The target was the flagellar secretion chaperone FliS.

Target sequence: MYAARRAIGAYAQVGIETSVVDANPHRLIAMLFDGARAAIKLAAASIQRGDVFAKLRAIEKAMSIIGQGLQASLDHERGGDIAVQLNNLYDYMLRRLLVANSNNDLTILAEVDGLLAPLQDAWLAIGQTGAAVANHHLSVVG

Starting minibinder sequence: MEELVKKIFKLFKEEREKYAEEIEKGDPEARKAASEGLRKELEERLIKDPEGLKETVYKLLVEN

A model of the two together, with the target as the first chain:
């Protein structure tokens, strides 16, 4: 059991390293979105099973990815209104994650993931032709 | 906060629409070029330090 998990972890590590080395900046941001959402899901699972240390590590990782990765990557000189709005949204997410950690609040974790998901979708759509437009058109406009 | 996310999504959609006619009219090569142009424009506008970003992502996702 544990030997198989270590081997799987090693493969995941090599896969991530290769992806980062070859990634363009657009893909690097996409990886950060995916990593933040994965960390939030792990935090939620850790809360549900009462694993306080796993929760702490997962929330710290989510906050590092959002703050040091996504937020810190923003170009405020060229990004204009988009950069300002993204910065405010990332700052909100960080504040909410602090509260989720203090209160073990699964609803707040779902809230932050619900903000990241449409951002990730919008970001991925920029790098694609056709497929992203079709998915967007299939979405019911509110 | 949902209004903020909708505003950001609208801003991204507006950037995509600058290339919409090229995407709809073009052959596969024209569509690829338009998509790459949009991606590179947003990379240059939104990402302060692309080379530093690679190191940051490696640190955050590979090292821990």
């Amino acid at each position: 059991m544990y030997a198989a998990r270590r081997a799987i972890g090693a493969y995941a590590q090599v896969g991530i390293e290769t992806s980062v080395v070859d990634a363009n900046p657009h893909r690097l941001i996409a990886m950060l979105f995916d990593g933040a959402r994965a960390a939030i899901k792990l935090a939620a699972a850790s809360i549900q099973r009462g694993d306080v240390f796993a929760k702490l590590r997962a929330i710290e990782k989510a906050m590092s990815i959002i703050g040091q990765g996504l937020q810190a990557s923003l170009d405020h000189e060229r990004g204009g209104d988009i950069a300002v709005q993204l910065n405010n949204l990332y700052d909100y997410m960080l504040r909410r994650l602090l509260v989720a950690n203090s209160n073990n609040d699964l609803t707040i974790l779902a809230e932050v993931d619900g903000l990241l998901a449409p951002l990730q979708d919008a970001w991925l759509a920029i790098g694609q032709t056709g497929a992203a437009v079709a998915n967007h058109h299939l979405s019911v406009v509110g | 906060m949902e209004e903020l996310v909708k505003k950001i999504f609208k801003l991204f959609k507006e950037e995509r629409e600058k290339y919409a006619e090229e995407i709809e009219k073009g052959d596969p090569e024209a569509r690829k070029a338009a998509s790459e142009g949009l991606r590179k424009e947003l990379e240059e506008r939104l990402i302060k330090d692309p080379e530093g970003l690679k190191e940051t992502v490696y640190k955050l996702l590979v090292e821990n």

All structures and binding effects described here were computed, and none was measured.

## Mutant 1: L46R

L46R, in the binder's second helix, caused a large predicted loss of affinity against the starting design, which remained the template. L46 had rested against target I82 and W123 and shared a backbone hydrogen bond with target D75. The mutant could not be placed reliably, so its contacts were unknown. A charged side chain was probably a poor match for this nonpolar patch.

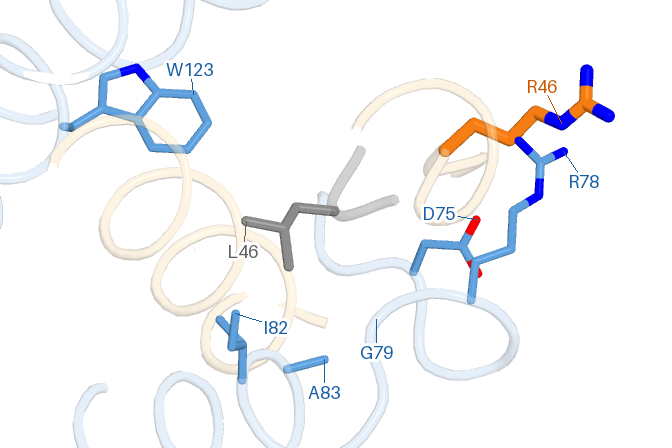
L46R is overlaid on the template's pose near target D75, I82 and W123, with the old side chain gray, the new one orange and target residues blue. Here and below, any dashes link polar atoms that lie close in one sampled model; some don't hold up in repeat predictions, and the text doesn't count them.

## Mutant 2: V62A

With V62A, in the third helix, predicted affinity held steady, and the template kept valine. V62 had touched target I16 and E17, whereas alanine reached only I16. Binder Y58 lost its hydrogen bond to target E17, but binder K54 and V57 gained contacts, which may have compensated.

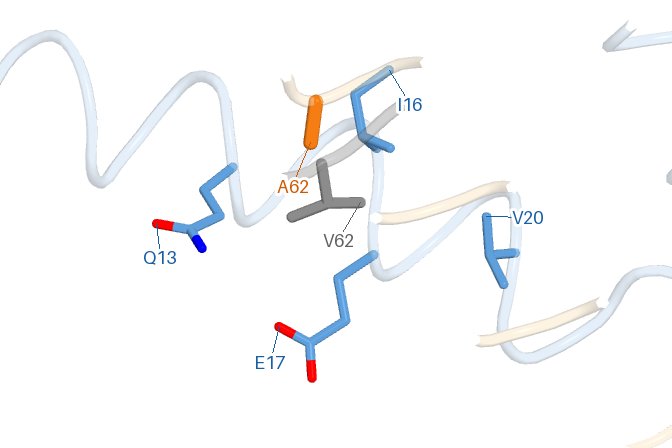
V62A is shown with target Q13, I16, E17 and V20.

## Mutant 3: R16K

R16K, in the first helix, left predicted affinity about the same and was not adopted. Arginine had grazed target V133, and lysine grazed target A125. Exchanging positive residues at such a marginal contact apparently mattered little.

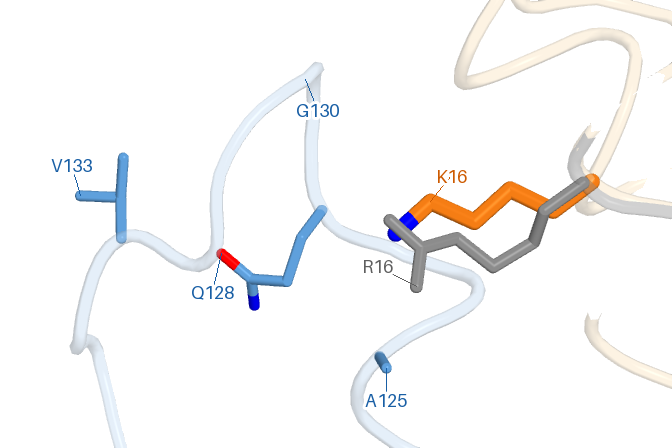
R16K is shown near target A125 and V133.

## Mutant 4: L53I

The third-helix substitution L53I lowered predicted affinity and was discarded. Leucine had lain against target L28 and I29, while isoleucine kept only I29. Binder K54 picked up target L28, but binder F12 lost target W123. Isoleucine branches closer to the backbone, so shape was a likelier cause than hydrophobicity.

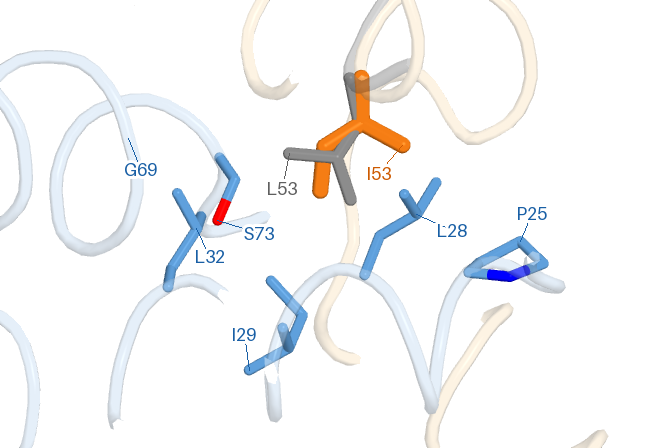
L53I is shown among target P25, L28, I29 and L32.

## Mutant 5: R31V

After R31V, in the second helix, predicted affinity fell, so arginine stayed. Neither residue had a stable contact with the target, leaving the loss unexplained by the interface. Valine's low preference for helices may have contributed.

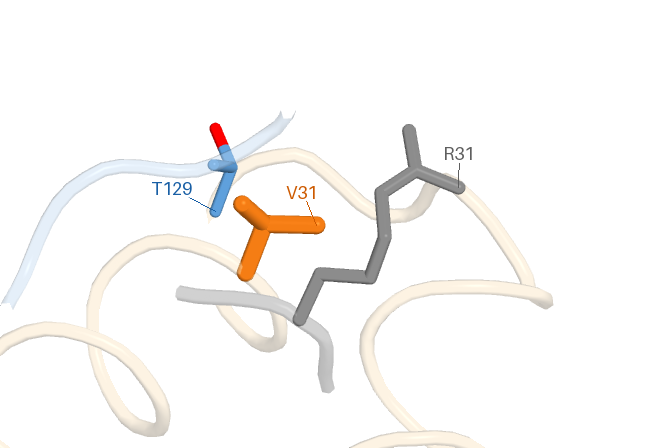
R31V is shown with target T129.

## Mutant 6: I23L

I23L, in the first helix, gave a predicted gain in affinity, and this mutant became the template. Neither side chain consistently touched the target, although binder R16 gained a hydrogen bond to the backbone of target A125. The effect was presumably indirect: leucine suits helices better than isoleucine and may have adjusted the binder's own fold.

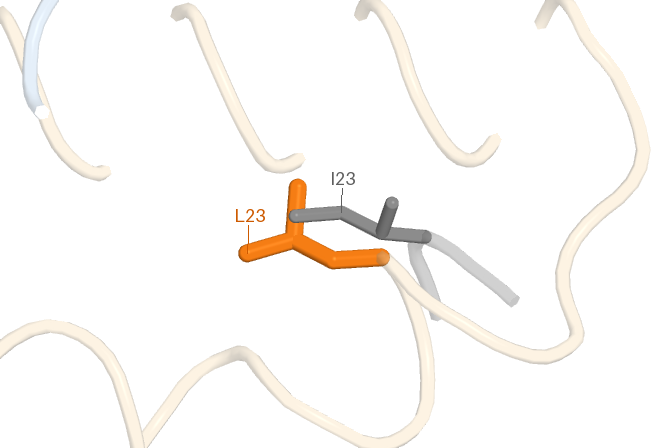
I23L is shown with no target residue close enough to draw.

## Mutant 7: L42M

With L42M, in the second helix, predicted affinity rose, and the substitution joined I23L in the template. Both residues leaned on target I126, so no new partner accounted for the gain. The longer, more flexible methionine may have fitted this nonpolar surface more closely.

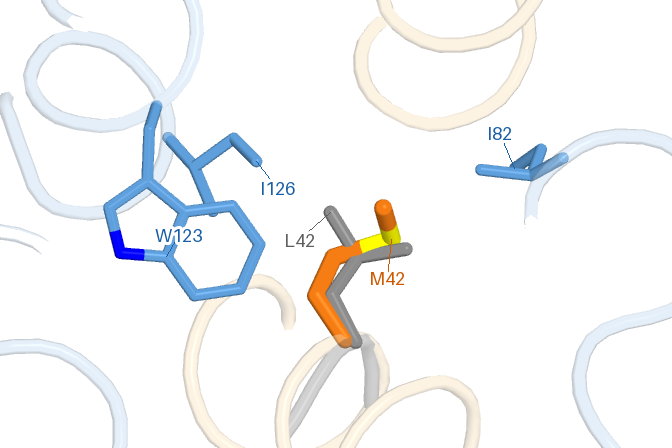
L42M is shown beside target I82, W123 and I126.

## Mutant 8: L46V

L46V, in the second helix, decreased predicted affinity and was dropped. Valine preserved the backbone hydrogen bond with target D75 but lost leucine's contacts with target I82, A83 and W123. Together with L46R, this suggested that the site needed a side chain both nonpolar and long enough to reach the patch.

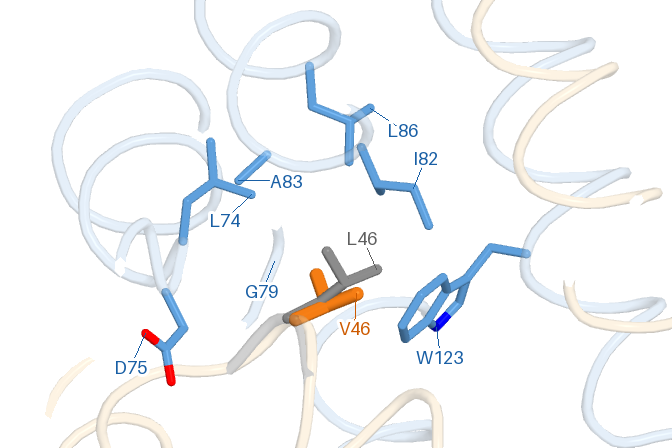
L46V is shown with target D75, I82, A83 and W123.

## Mutant 9: N64W

N64W, at the binder's C-terminus, made no appreciable difference to predicted affinity, and asparagine was retained. N64 had only brushed target K61, while tryptophan lay against target E60 and K61. Covering charged, probably exposed side chains from the end of a chain seemed to offer little.

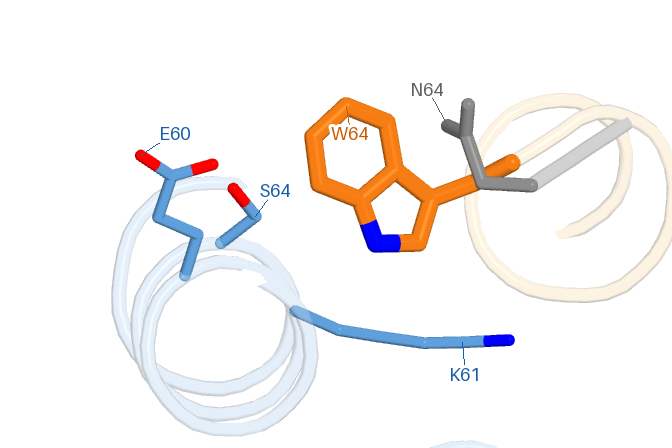
N64W is shown near target E60, K61 and S64.

## Mutant 10: F9L

The first-helix substitution F9L increased predicted affinity and was carried into the template. Phenylalanine had contacted target P118 and A122. Leucine kept only P118, which binder V5 now touched as well. The smaller side chain may have let the helix settle more comfortably, despite giving up a partner.

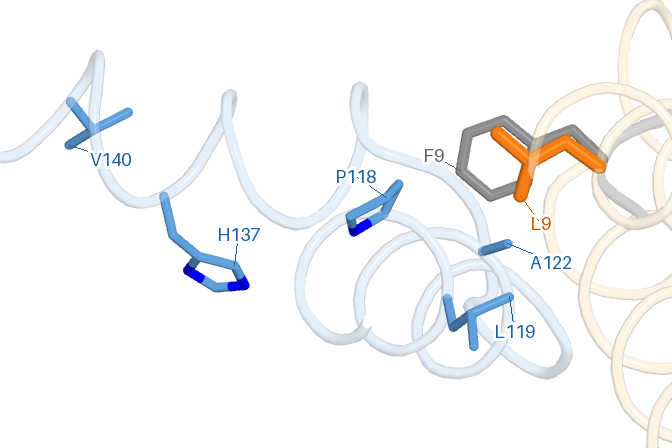
F9L is shown with target P118, L119 and A122.

## Mutant 11: E15Y

For E15Y, in the first helix, predicted affinity was essentially unchanged, and the template stood. Tyrosine settled against target I82, which glutamate had only skimmed, and binder Y58 gained a hydrogen bond to target E17. Binder L11, F12 and L46 already surrounded target I82, so further cover may have been redundant.

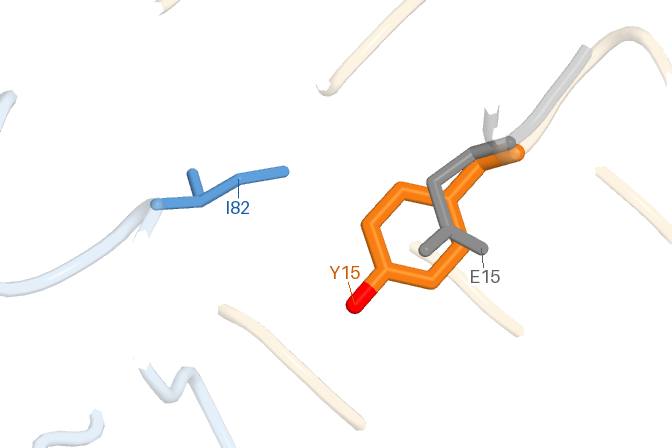
E15Y is shown beside target I82.

## Mutant 12: L9W

L9W, in the first helix, brought a predicted loss of affinity, so leucine remained. The side chain's contacts shifted from target P118 to D121 and A122, and binder M42 lost a contact it had made with target W123. Leucine had now outperformed both aromatic residues here, suggesting limited room for a bulky ring.

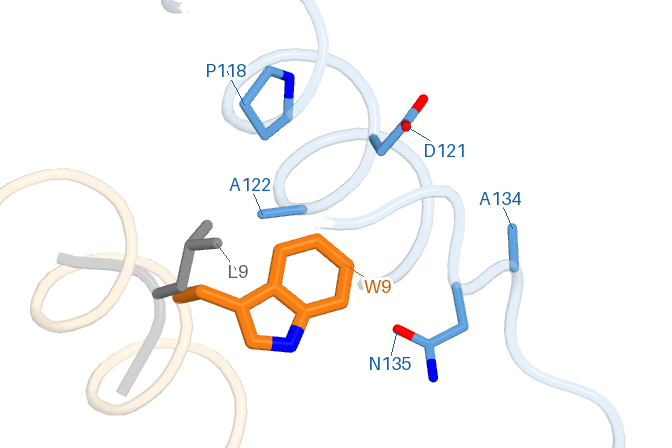
L9W is shown with target P118, D121 and A122.

## Mutant 13: Y58R

Y58R, in the third helix, was neutral for predicted affinity and was not kept. Tyrosine had lain across target E17 and V20, whereas arginine scarcely reached V20 and formed no salt bridge with E17. Binder M42, V57 and V62 also lost contacts, and it was unclear why these losses were tolerated.

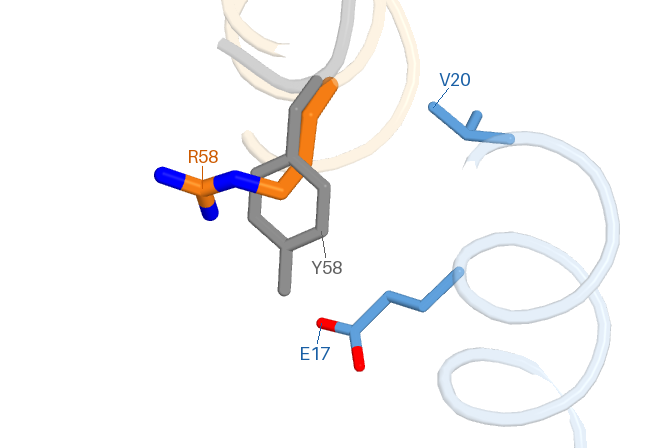
Y58R is shown near target E17 and V20.

## Mutant 14: E43R

With E43R, in the second helix, predicted affinity fell sharply, and the template kept glutamate. E43 had fitted against target P25 and H26 and hydrogen-bonded to the H26 backbone. Arginine retained only P25. Binder R39 also shifted from target N24 to I126, and binder S35 lost its hydrogen bond to target Q128. Glutamate can accept a hydrogen bond from an exposed backbone amide at the start of a helix, where target H26 sat. Arginine's side chain cannot, which probably contributed to the loss.

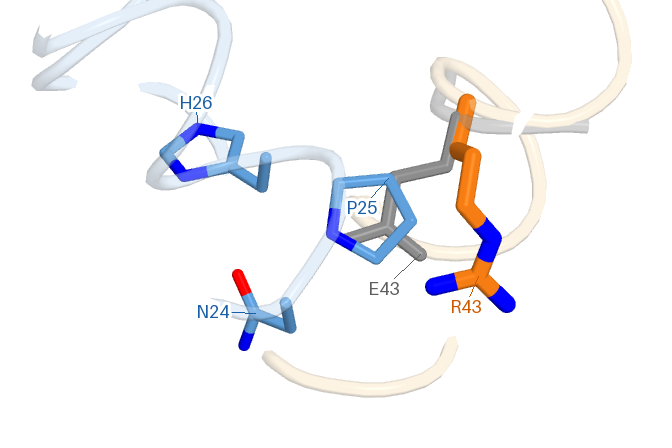
E43R is shown with target N24, P25 and H26.

## Mutant 15: L38Y

L38Y, in the second helix, produced neither a clear predicted gain nor a loss, and leucine stayed. Both residues contacted target I126, although binder M42 lost target W123 in the mutant. The site apparently had room for a ring without benefiting from it.

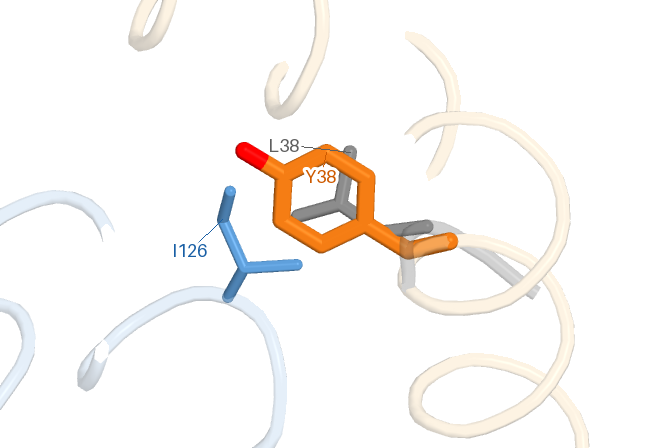
L38Y is shown beside target I126.

## Mutant 16: R31K

Following R31K, in the second helix, predicted affinity stayed level and the template was unchanged. Both residues lightly touched target T129, and binder K48 gained a hydrogen bond to the backbone of target A72. Since lysine was tolerated where valine had not been, length, charge or helix preference may have mattered more than target contact.

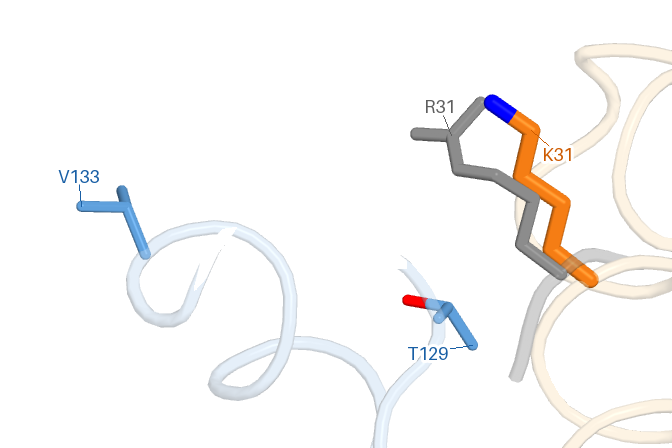
R31K is shown near target T129 and V133.

## The final design

The best design combined F9L/I23L/L42M and showed a large predicted gain in affinity over the start, with a confidently modelled interface.

Final sequence: MEELVKKILKLFKEEREKYAEELEKGDPEARKAASEGLRKEMEERLIKDPEGLKETVYKLLVEN

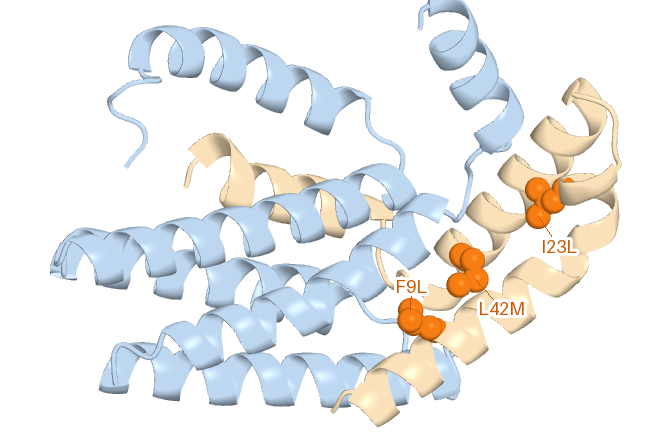
The whole complex is shown with the target pale blue, the binder pale orange and the F9L/I23L/L42M side chains as orange spheres.

## What FliS wanted from a binder

The predictions favored a broad nonpolar interface spread over all three binder helices. Binder M1, L4, V5, I8, L11 and F12 covered the target helices bearing I82, L89, P118 and W123. Binder V57, L60 and L61 covered the region around target V20, L32 and I65. These binder positions were never substituted, so their importance was inferred from contacts alone.

Among the tested binder positions, the predictions favored leucine at 46 to reach target I82 and W123, and glutamate at 43 to bond with the backbone of target H26. They also preferred leucine at 53, leucine over aromatic residues at 9, and flexible methionine at 42. Away from the main interface, helix-friendly residues fared best: leucine at 23, and arginine or lysine at 31.

The substitutions most worth avoiding were arginine at binder 43 or 46. The beta-branched residues tried at 23, 31, 46 and 53 were also disfavored, while added aromatic rings at 15, 38 and 64 brought no predicted gain.